The starting design is an antibody Fv, made of a VH and a VL domain, modelled against a PqqD family protein from Lactobacillales.

Target sequence: MFELLLDTEFLTFSDQAVLVKEGYIFEINETGEEIIRMIIKGNDIDDIKLYLFEKFNVVDKHELDNDVDNFVEFLLKNELARRVL

Starting design: VH: EVQLVESGPALVKPTQTLTLTCSFSGFSLSTRGIALSWIRQPPGKALEWLALIYYDEDSNYITYSSSLKTRLTISKDTSKSQVVLTMTNMDPVDTATYYCARLVYDKSRNSESFDLWGRGTLVTVSS VL: QPVLTQPPSASGTPGQRVTISCSGSSSNIGRYGVSWYQQVPGTAPKLLIYGDDERPSGVPDRFSGSKSATSASLAISGLQSEDEADYYCAAEDTSLGEYFVFGGGTKLTVL

Computed backbone of the complex, before any changes:
């Protein structure tokens, strides 16, 4: 389980999404935006992987799983999110 | 018994700050996939979303309507099972019925909806 | 700012089928599930449809929802006089910080 930290802002524009923390701006793509919205709603990583696999008609599930894991690791590394037990 | 009850002043003067309280019972706001939201409706006009708060025990996510965000603050009072909205610099155009509503998330559809509404409280801003 | 567009009014006679449209964009209806609300004058809104086409418990099956691309539709079959109300569509939105948006509402008159 993951959650955004309280001081992380999620902002969306018509063709751009960003996370903002302490004045730093992190641009995220459409897939990253969906992952963030699903984290906010309380999905775990397996829920997110399953949804993205179905929504984007993914051919390579292994590559999708790695992309999701890498994005979550990016969030943790930059202190934009934390693990919840 | 699941309930939402709005409370606050019926009449506010221009420039004053409005404070509205939503008291909830019969569910936990710390449950994942549940949020509380404020929605208003001017007399004879459409519904307008104002703000929401997702609350988890250790964190929360808050967002506001972009046109009103500089005037709005939403918070939770954890000791009282309440969510509070403040709106600064009230104006006669802010006269509306203010609703508290529960937003619930359906994982199978990846969709959110307001499944529970308070009966609303009319706030009139005098000229 | 994208807004969900509904016809301002609709009408029908008892027993007829009426549809109410909701036109959105790729930032809302094209990405997220649509919900529909009934508001009888003087009362709070009530959830009729969620997730495009699901009915909560207690909502008659003569209410149905559908979605195609960026548009959604509420259908009421077997129209009854108590169906006279305002109807709103709503969805999550990704544009310009509006997390959730409502349509402008449709006043349904039963003739």

Numbering runs sequentially along each chain and follows no antibody scheme. Binder residues are marked VH or VL, and unmarked residues belong to the target. All structures and outcomes described here are computed predictions, untested by experiment.

CDR-H1 and CDR-H2 lie against the target's N-terminal strand, where VH Arg32 forms a salt bridge with Glu3, and VH Tyr54 and VH Tyr61 rest on the helical Ile40. CDR-H3 reaches from Lys41, past the loop at Asn43, to the next helix at Asp47 and Tyr51. The VL loops meet the charged helical face around Glu34 and Arg37, along with strand residues Thr12 and Phe13. Each step alters the working design, the best found so far, and is compared with it.

The first step is VH Asp58→Ser, and the predicted verdict is neutral. In CDR-H2, the aspartate lies against Arg82 but also near the like charge of Glu3. Serine removes that charge and hydrogen-bonds to both residues. Giving up a negative charge between an acid and a base may cost about as much as it gains. The starting design is retained.

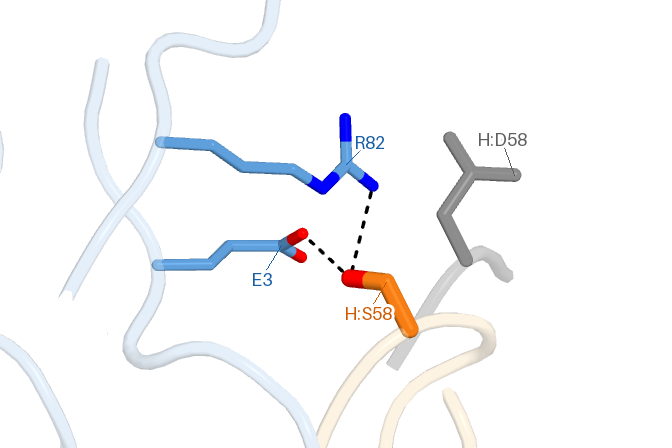
VH Asp58→Ser beside Glu3 and Arg82, with the old side chain in gray, the new one in orange and target residues in blue. Throughout, dashed lines are the polar contacts of just the one model drawn; the discussion ignores those that don't recur across predictions.

If the binder is given VH Lys107→Asp + VH Asn110→Leu, it is expected to bind far worse. In CDR-H3, the lysine forms a salt bridge with Asp47 and the asparagine hydrogen-bonds to Tyr51. The variant has no reliable pose, so its contacts are unknown. Placing an acid opposite Asp47 is a plausible cause, although the leucine may share responsibility. Neither is kept.

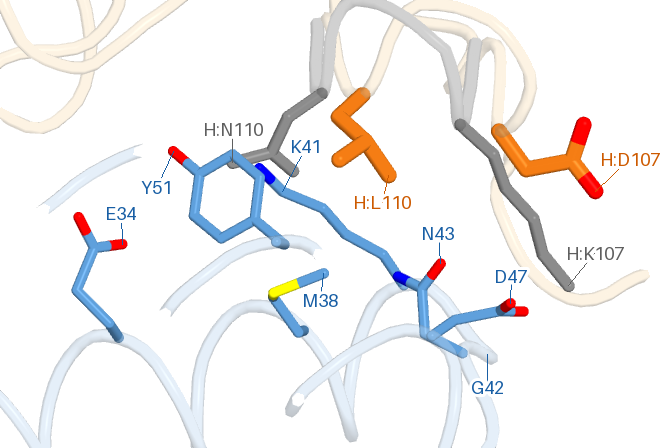
VH Lys107→Asp + VH Asn110→Leu near Asn43, Asp47 and Tyr51.

In complex with the target, the VL Glu92→Asn variant is predicted to lose a great deal of affinity. This CDR-L3 glutamate pairs with Arg37 and Lys41, which lie one helical turn apart. Asparagine is shorter and uncharged, and the model no longer places the binder with confidence. Charge pairing at this basic patch appears important, and the glutamate stays.

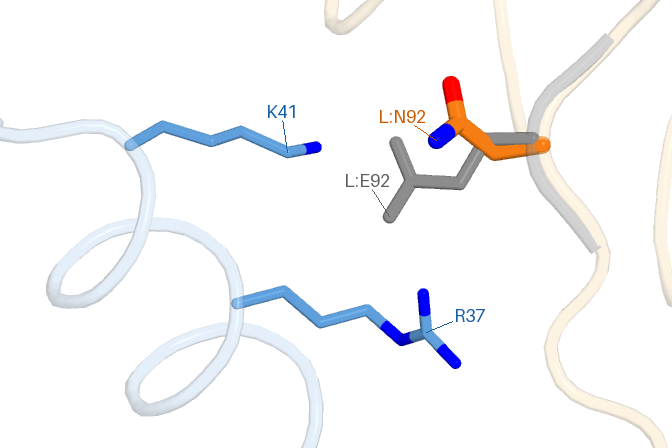
VL Glu92→Asn near Arg37 and Lys41, with the variant laid onto the earlier design's pose.

With VL Gly97→Asn in place, the modelled target is engaged about as well as by the working design. The CDR-L3 glycine makes no steady contact, whereas asparagine lies against Thr12 and hydrogen-bonds to its side chain and backbone. The backbone of VL Arg31 also gains a bond to Lys55. New hydrogen bonds may bring little when they merely replace bonds to water, and the substitution is not adopted.

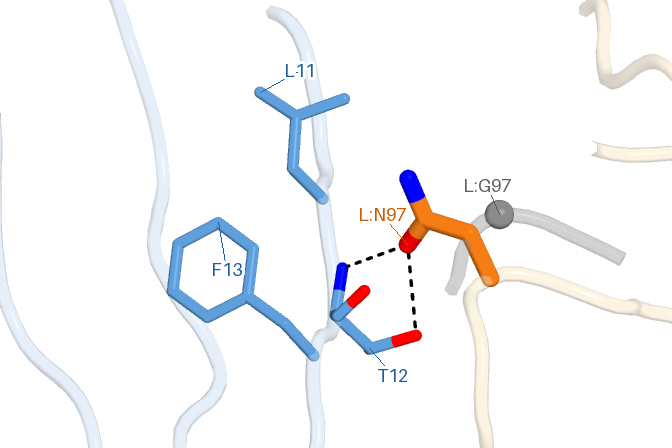
VL Gly97→Asn beside Leu11, Thr12 and Phe13.

Computationally, the binder carrying VH Asn110→Asp compares unfavorably with the working design. Asparagine rests on Tyr51 and hydrogen-bonds to it, while the aspartate variant yields no dependable pose. The side chains have nearly the same shape, which suggests that a negative charge is unwelcome on this part of the helical surface. The working design is unchanged.

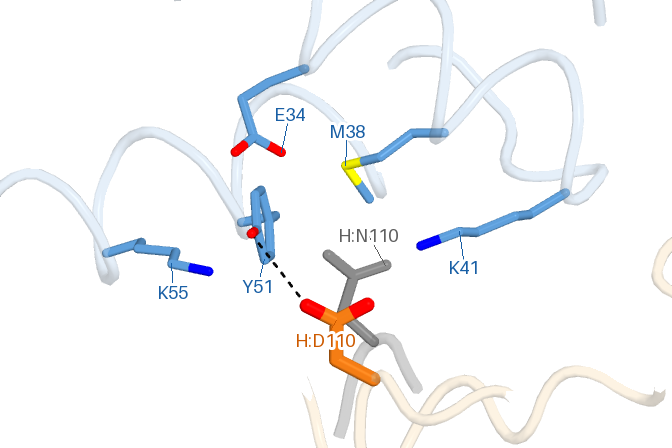
VH Asn110→Asp among Glu34, Met38, Lys41, Tyr51 and Lys55.

With VH Tyr105→Phe + VL Arg31→Glu, predicted binding weakens. The CDR-H3 tyrosine lies over Lys41 and Asn43 and hydrogen-bonds to the latter, and phenylalanine lacks its hydroxyl. The CDR-L1 arginine, though close to Lys55, forms salt bridges with Glu33 and Glu34, which a glutamate would be expected to repel. The pose becomes uncertain and either change could be responsible, so both are discarded.

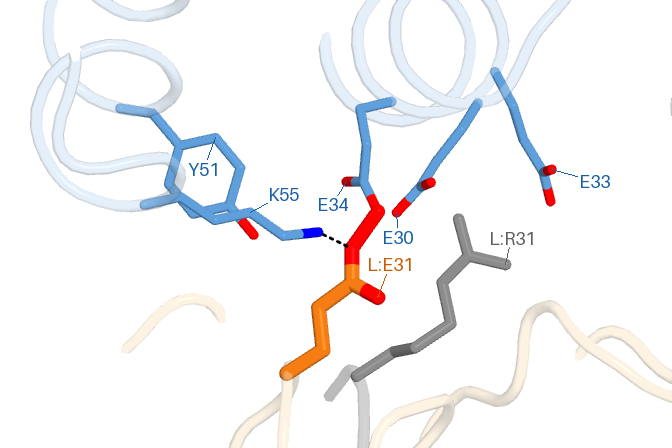
VL Arg31→Glu near Glu30, Glu33, Glu34 and Lys55.

For VH Asp58→Thr, the computed verdict is neutral. Like serine, threonine removes the negative charge beside Glu3 and hydrogen-bonds to Glu3 and Arg82. It also preserves the aspartate's packing against Arg82. The position seems to tolerate small polar residues with little preference, and the starting design remains the working design.

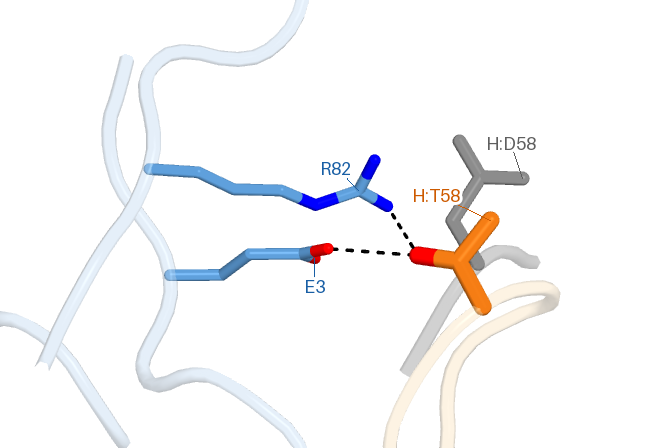
VH Asp58→Thr between Glu3 and Arg82.

Given VH Asp56→Asn + VH Tyr105→Asp, the binder will likely bind much less well. The first substitution neutralizes a CDR-H2 charge close to Glu3, and the second removes the ring that covers Lys41 and Asn43. No trustworthy pose emerges. Loss of the ring is the more natural suspect, since a short carboxylate cannot cover the same surface, but the pair does not separate the effects. Both are dropped.

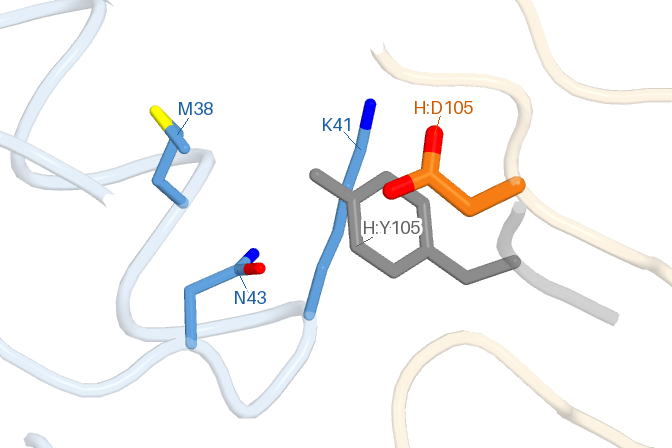
VH Tyr105→Asp near Met38, Lys41 and Asn43.

The VH Asp56→Leu + VH Asn110→Phe variant is predicted to enhance affinity. Leucine packs against Glu3 where aspartate presented a like charge. Phenylalanine gives up the hydrogen bond to Tyr51 but lies against Met38, Leu50 and Tyr51, a largely nonpolar patch spanning neighboring helices. In CDR-L1, VL Arg31 leaves the vicinity of Lys55 and VL Tyr32 settles on Glu34. Reduced repulsion and greater hydrophobic burial could both contribute. The pair is carried forward as the new working design.

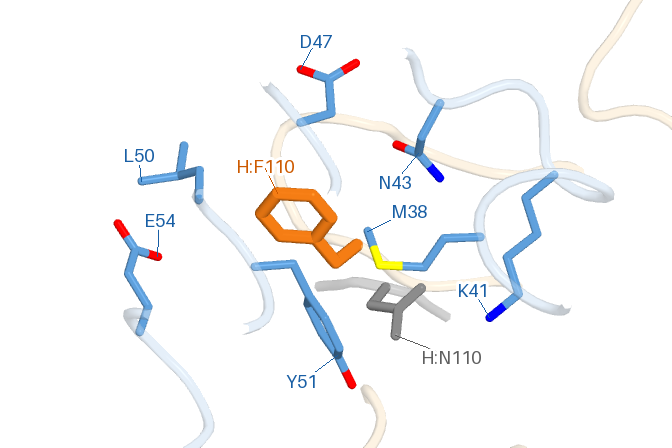
VH Asn110→Phe with Met38, Leu50, Tyr51 and neighboring target residues.

With VH Ser59→Asp + VH Asn60→Ser in place, the target is predicted to be engaged less well. In the working design, VH Ser59 hydrogen-bonds to the backbone of Leu4 and rests on Leu6. Aspartate keeps the Leu6 contact but loses the bond and brings a negative charge near Glu3. At VH position 60, old and new side chains alike only graze Leu6. The contacts therefore point toward the aspartate, without isolating it, and the pair is set aside.

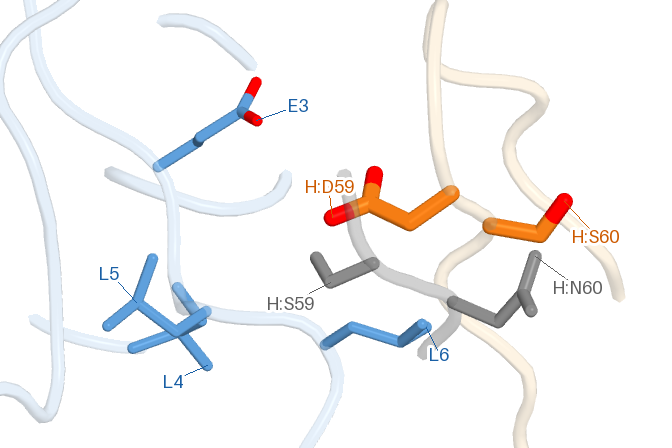
VH Ser59→Asp + VH Asn60→Ser along Glu3, Leu4, Leu5 and Leu6.

In the computation, the binder carrying VH Leu56→Tyr + VH Tyr105→Asp compares very unfavorably with the working design. A bulkier ring replaces the leucine against Glu3, and the tyrosine over Lys41 and Asn43 is again removed. The model cannot settle on a pose. Aspartate at VH position 105 has now accompanied a large predicted loss with different partners, which strengthens the suspicion against it. Neither substitution is retained.

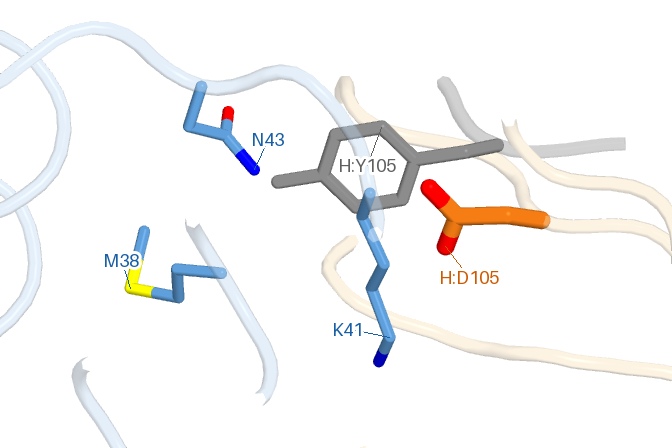
VH Tyr105→Asp beside Met38, Lys41 and Asn43.

With VL Glu98→Trp, modelled binding improves. This CDR-L3 glutamate has no persistent contact with the target. Tryptophan lies against Phe10, Arg37, Ile40 and Lys41, and its backbone hydrogen-bonds to Thr12. A broad indole suits such a site because it can cover both hydrophobic residues and the aliphatic stems of basic ones. The gain comes even though VL Glu92 loses its salt bridge to Arg37, suggesting that its remaining link to Lys41 suffices in this setting. The tryptophan joins the working design.

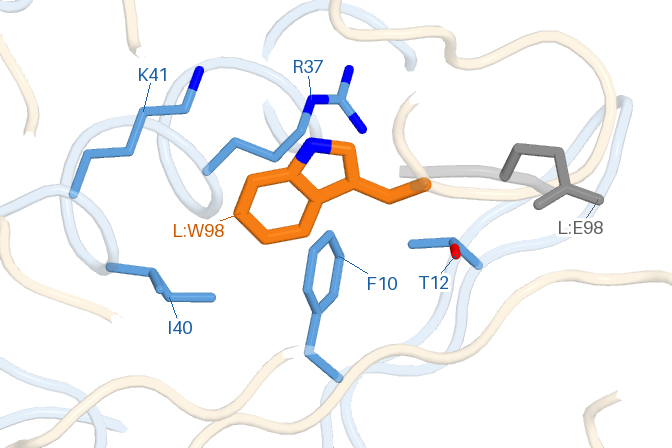
VL Glu98→Trp among Phe10, Thr12, Arg37, Ile40 and Lys41, with the old binder laid onto the new pose.

The next substitution is VH Tyr61→Asn, and the predicted verdict is a loss. In the working design this CDR-H2 ring spans Phe10 and Ile40, the same surface that VL Trp98 touches. Asparagine reaches only Ile40, and a salt bridge from VH Glu57 to Arg82 also disappears. The smaller, polar side chain probably leaves the hydrophobic surface poorly covered, so the tyrosine is kept.

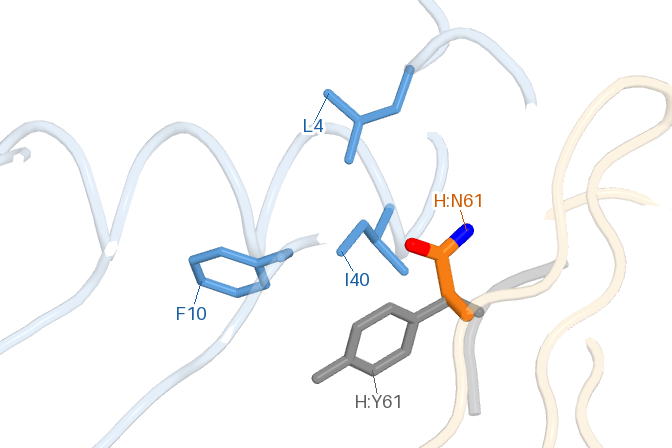
VH Tyr61→Asn near Leu4, Phe10 and Ile40.

If the binder receives VH Arg32→Leu + VH Tyr105→His, it is expected to bind far worse. The long CDR-H1 arginine now lies against Met1, Gly42 and Val84, and leucine has neither its reach nor its charge. Histidine retains a ring but is smaller than the tyrosine and may not reproduce its bond to Asn43. Without a credible pose, the loss cannot be assigned to either change. Both are left out.

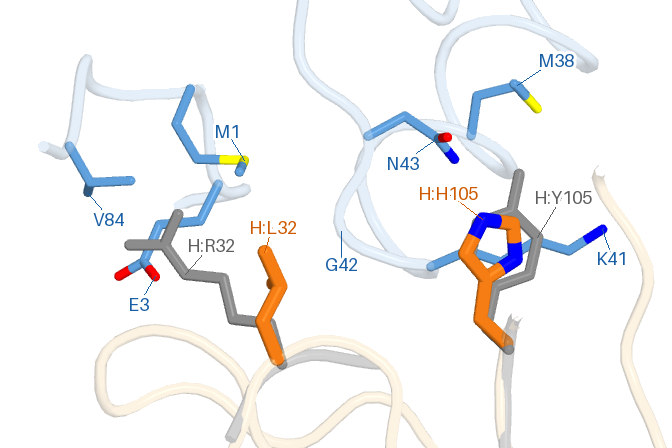
VH Arg32→Leu + VH Tyr105→His near Met1, Glu3, Lys41, Gly42, Asn43 and Val84, with the variant laid onto the earlier design's pose.

In the modelled complex, VH Phe110→Gly + VL Tyr32→Phe sharply reduces affinity. VH Phe110 covers Met38, Asp47, Leu50 and Tyr51, whereas glycine scarcely reaches Tyr51. Without its hydroxyl, the ring at VL position 32 loses both its hydrogen bond and its packing with Glu34, and only brushes Arg37. Each substitution strips away contacts, so both may contribute. The working design stands.

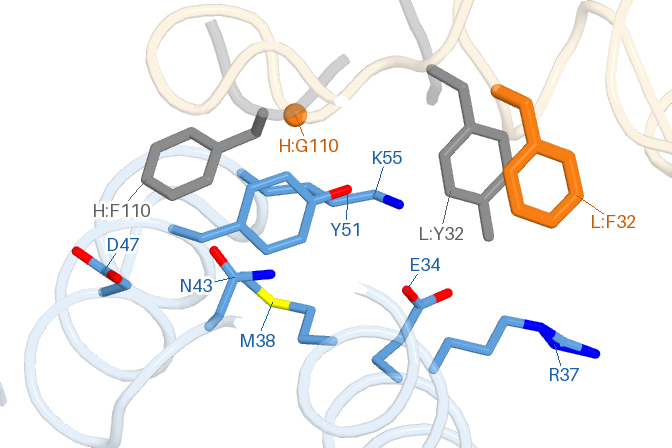
VH Phe110→Gly + VL Tyr32→Phe near Glu34, Arg37, Met38, Asp47 and Tyr51.

With VH Tyr55→Leu + VH Asp58→Ser in place, the target is predicted to be engaged better than by the working design. Neither side chain at VH position 55 makes steady contact with the target. VH Asp58 by now has a salt bridge to Arg82 and backbone hydrogen bonds to Glu3 and Leu6, but still sits near the charge of Glu3. Serine trades these interactions for a hydrogen bond to Glu3, while VH Asn60 comes to rest on Leu6 and bonds to its backbone. The serine alone was neutral in the starting design, so the gain may reflect the leucine, the altered background or a resettling of CDR-H2. The contacts do not decide among these. Both substitutions are carried forward.

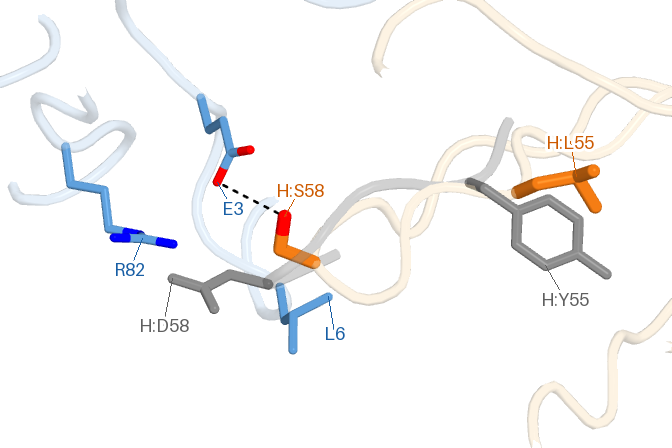
VH Tyr55→Leu + VH Asp58→Ser near Glu3, Leu6 and Arg82.

Computationally, the binder carrying VH Tyr54→Leu + VL Trp98→Gln binds less favorably than the working design. Leucine preserves the tyrosine's contact with Ile40. Glutamine, however, gives up the indole's packing and the backbone bond to Thr12, leaving only a glancing contact with Arg37. VL Glu92 regains its salt bridge to Arg37, evidently without making up the difference. Loss of the tryptophan is the likelier cause, and neither change is adopted.

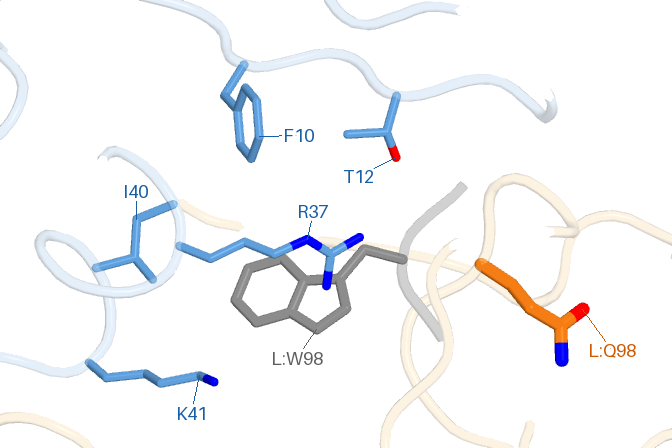
VL Trp98→Gln among Phe10, Thr12, Arg37, Ile40 and Lys41.

With VH Phe110→Gln + VL Gly97→His, predicted binding weakens greatly. Glutamine still touches Tyr51 but abandons Met38, Asp47 and Leu50. Histidine makes only marginal contact around Thr12, as glycine did, and the adjacent VL Trp98 loses its hold on Thr12 and Ile40. The pair may thus disturb both the CDR-H3 and CDR-L3 aromatic contacts, and it is discarded.

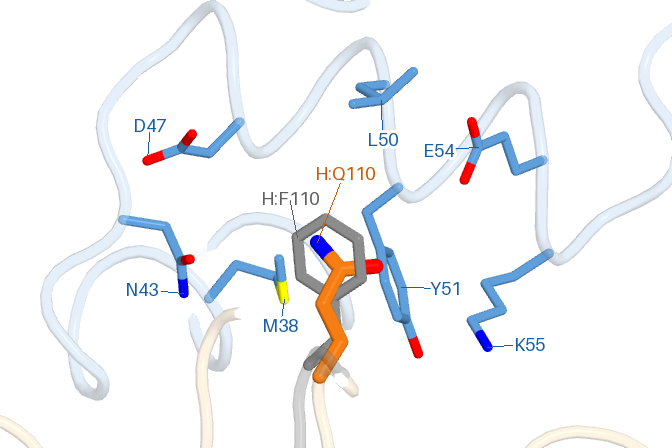
VH Phe110→Gln with Met38, Asp47, Leu50, Tyr51 and neighboring target residues.

The best design overall carries VH Tyr55→Leu + VH Asp56→Leu + VH Asp58→Ser + VH Asn110→Phe + VL Glu98→Trp. It is predicted to bind far better than the starting design, and its interface is modelled with confidence.

Final design: VH: EVQLVESGPALVKPTQTLTLTCSFSGFSLSTRGIALSWIRQPPGKALEWLALIYLLESSNYITYSSSLKTRLTISKDTSKSQVVLTMTNMDPVDTATYYCARLVYDKSRFSESFDLWGRGTLVTVSS VL: QPVLTQPPSASGTPGQRVTISCSGSSSNIGRYGVSWYQQVPGTAPKLLIYGDDERPSGVPDRFSGSKSATSASLAISGLQSEDEADYYCAAEDTSLGWYFVFGGGTKLTVL

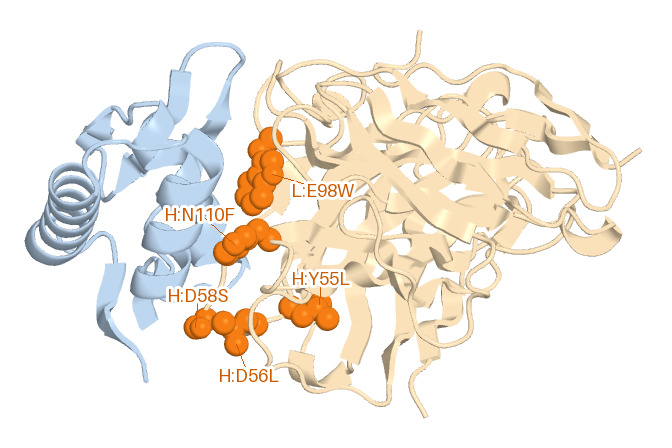
The whole final complex, with the target in pale blue, the binder in pale orange and the side chains that differ from the start as orange spheres.

For this target, the predictions favor large aromatic side chains on its nonpolar patches. VL Trp98 and VH Tyr61 cover the surface around Phe10 and Ile40, and each is supported by a single substitution. VH Phe110 covers Met38, Leu50 and Tyr51, although its evidence comes from paired changes. Tyrosine is also favored at VH position 105, over Lys41 and Asn43, where every replacement was part of a pair predicted to weaken binding.

Around these rings, the models favor matched polar partners, most clearly an acid at VL position 92 facing Lys41. Paired changes also support keeping VH Lys107 toward Asp47, VH Arg32 beside Met1 and Glu3, VL Arg31 toward the acidic face around Glu30, and the hydroxyl of VL Tyr32 at Glu34. Near Glu3, the best design uses uncharged residues at VH positions 56, 58 and 59. The predictions argue against adding acids near Glu3 or at VH positions 105, 107 and 110, and against exchanging the rings at VH positions 61 and 110 or VL position 98 for small or polar side chains.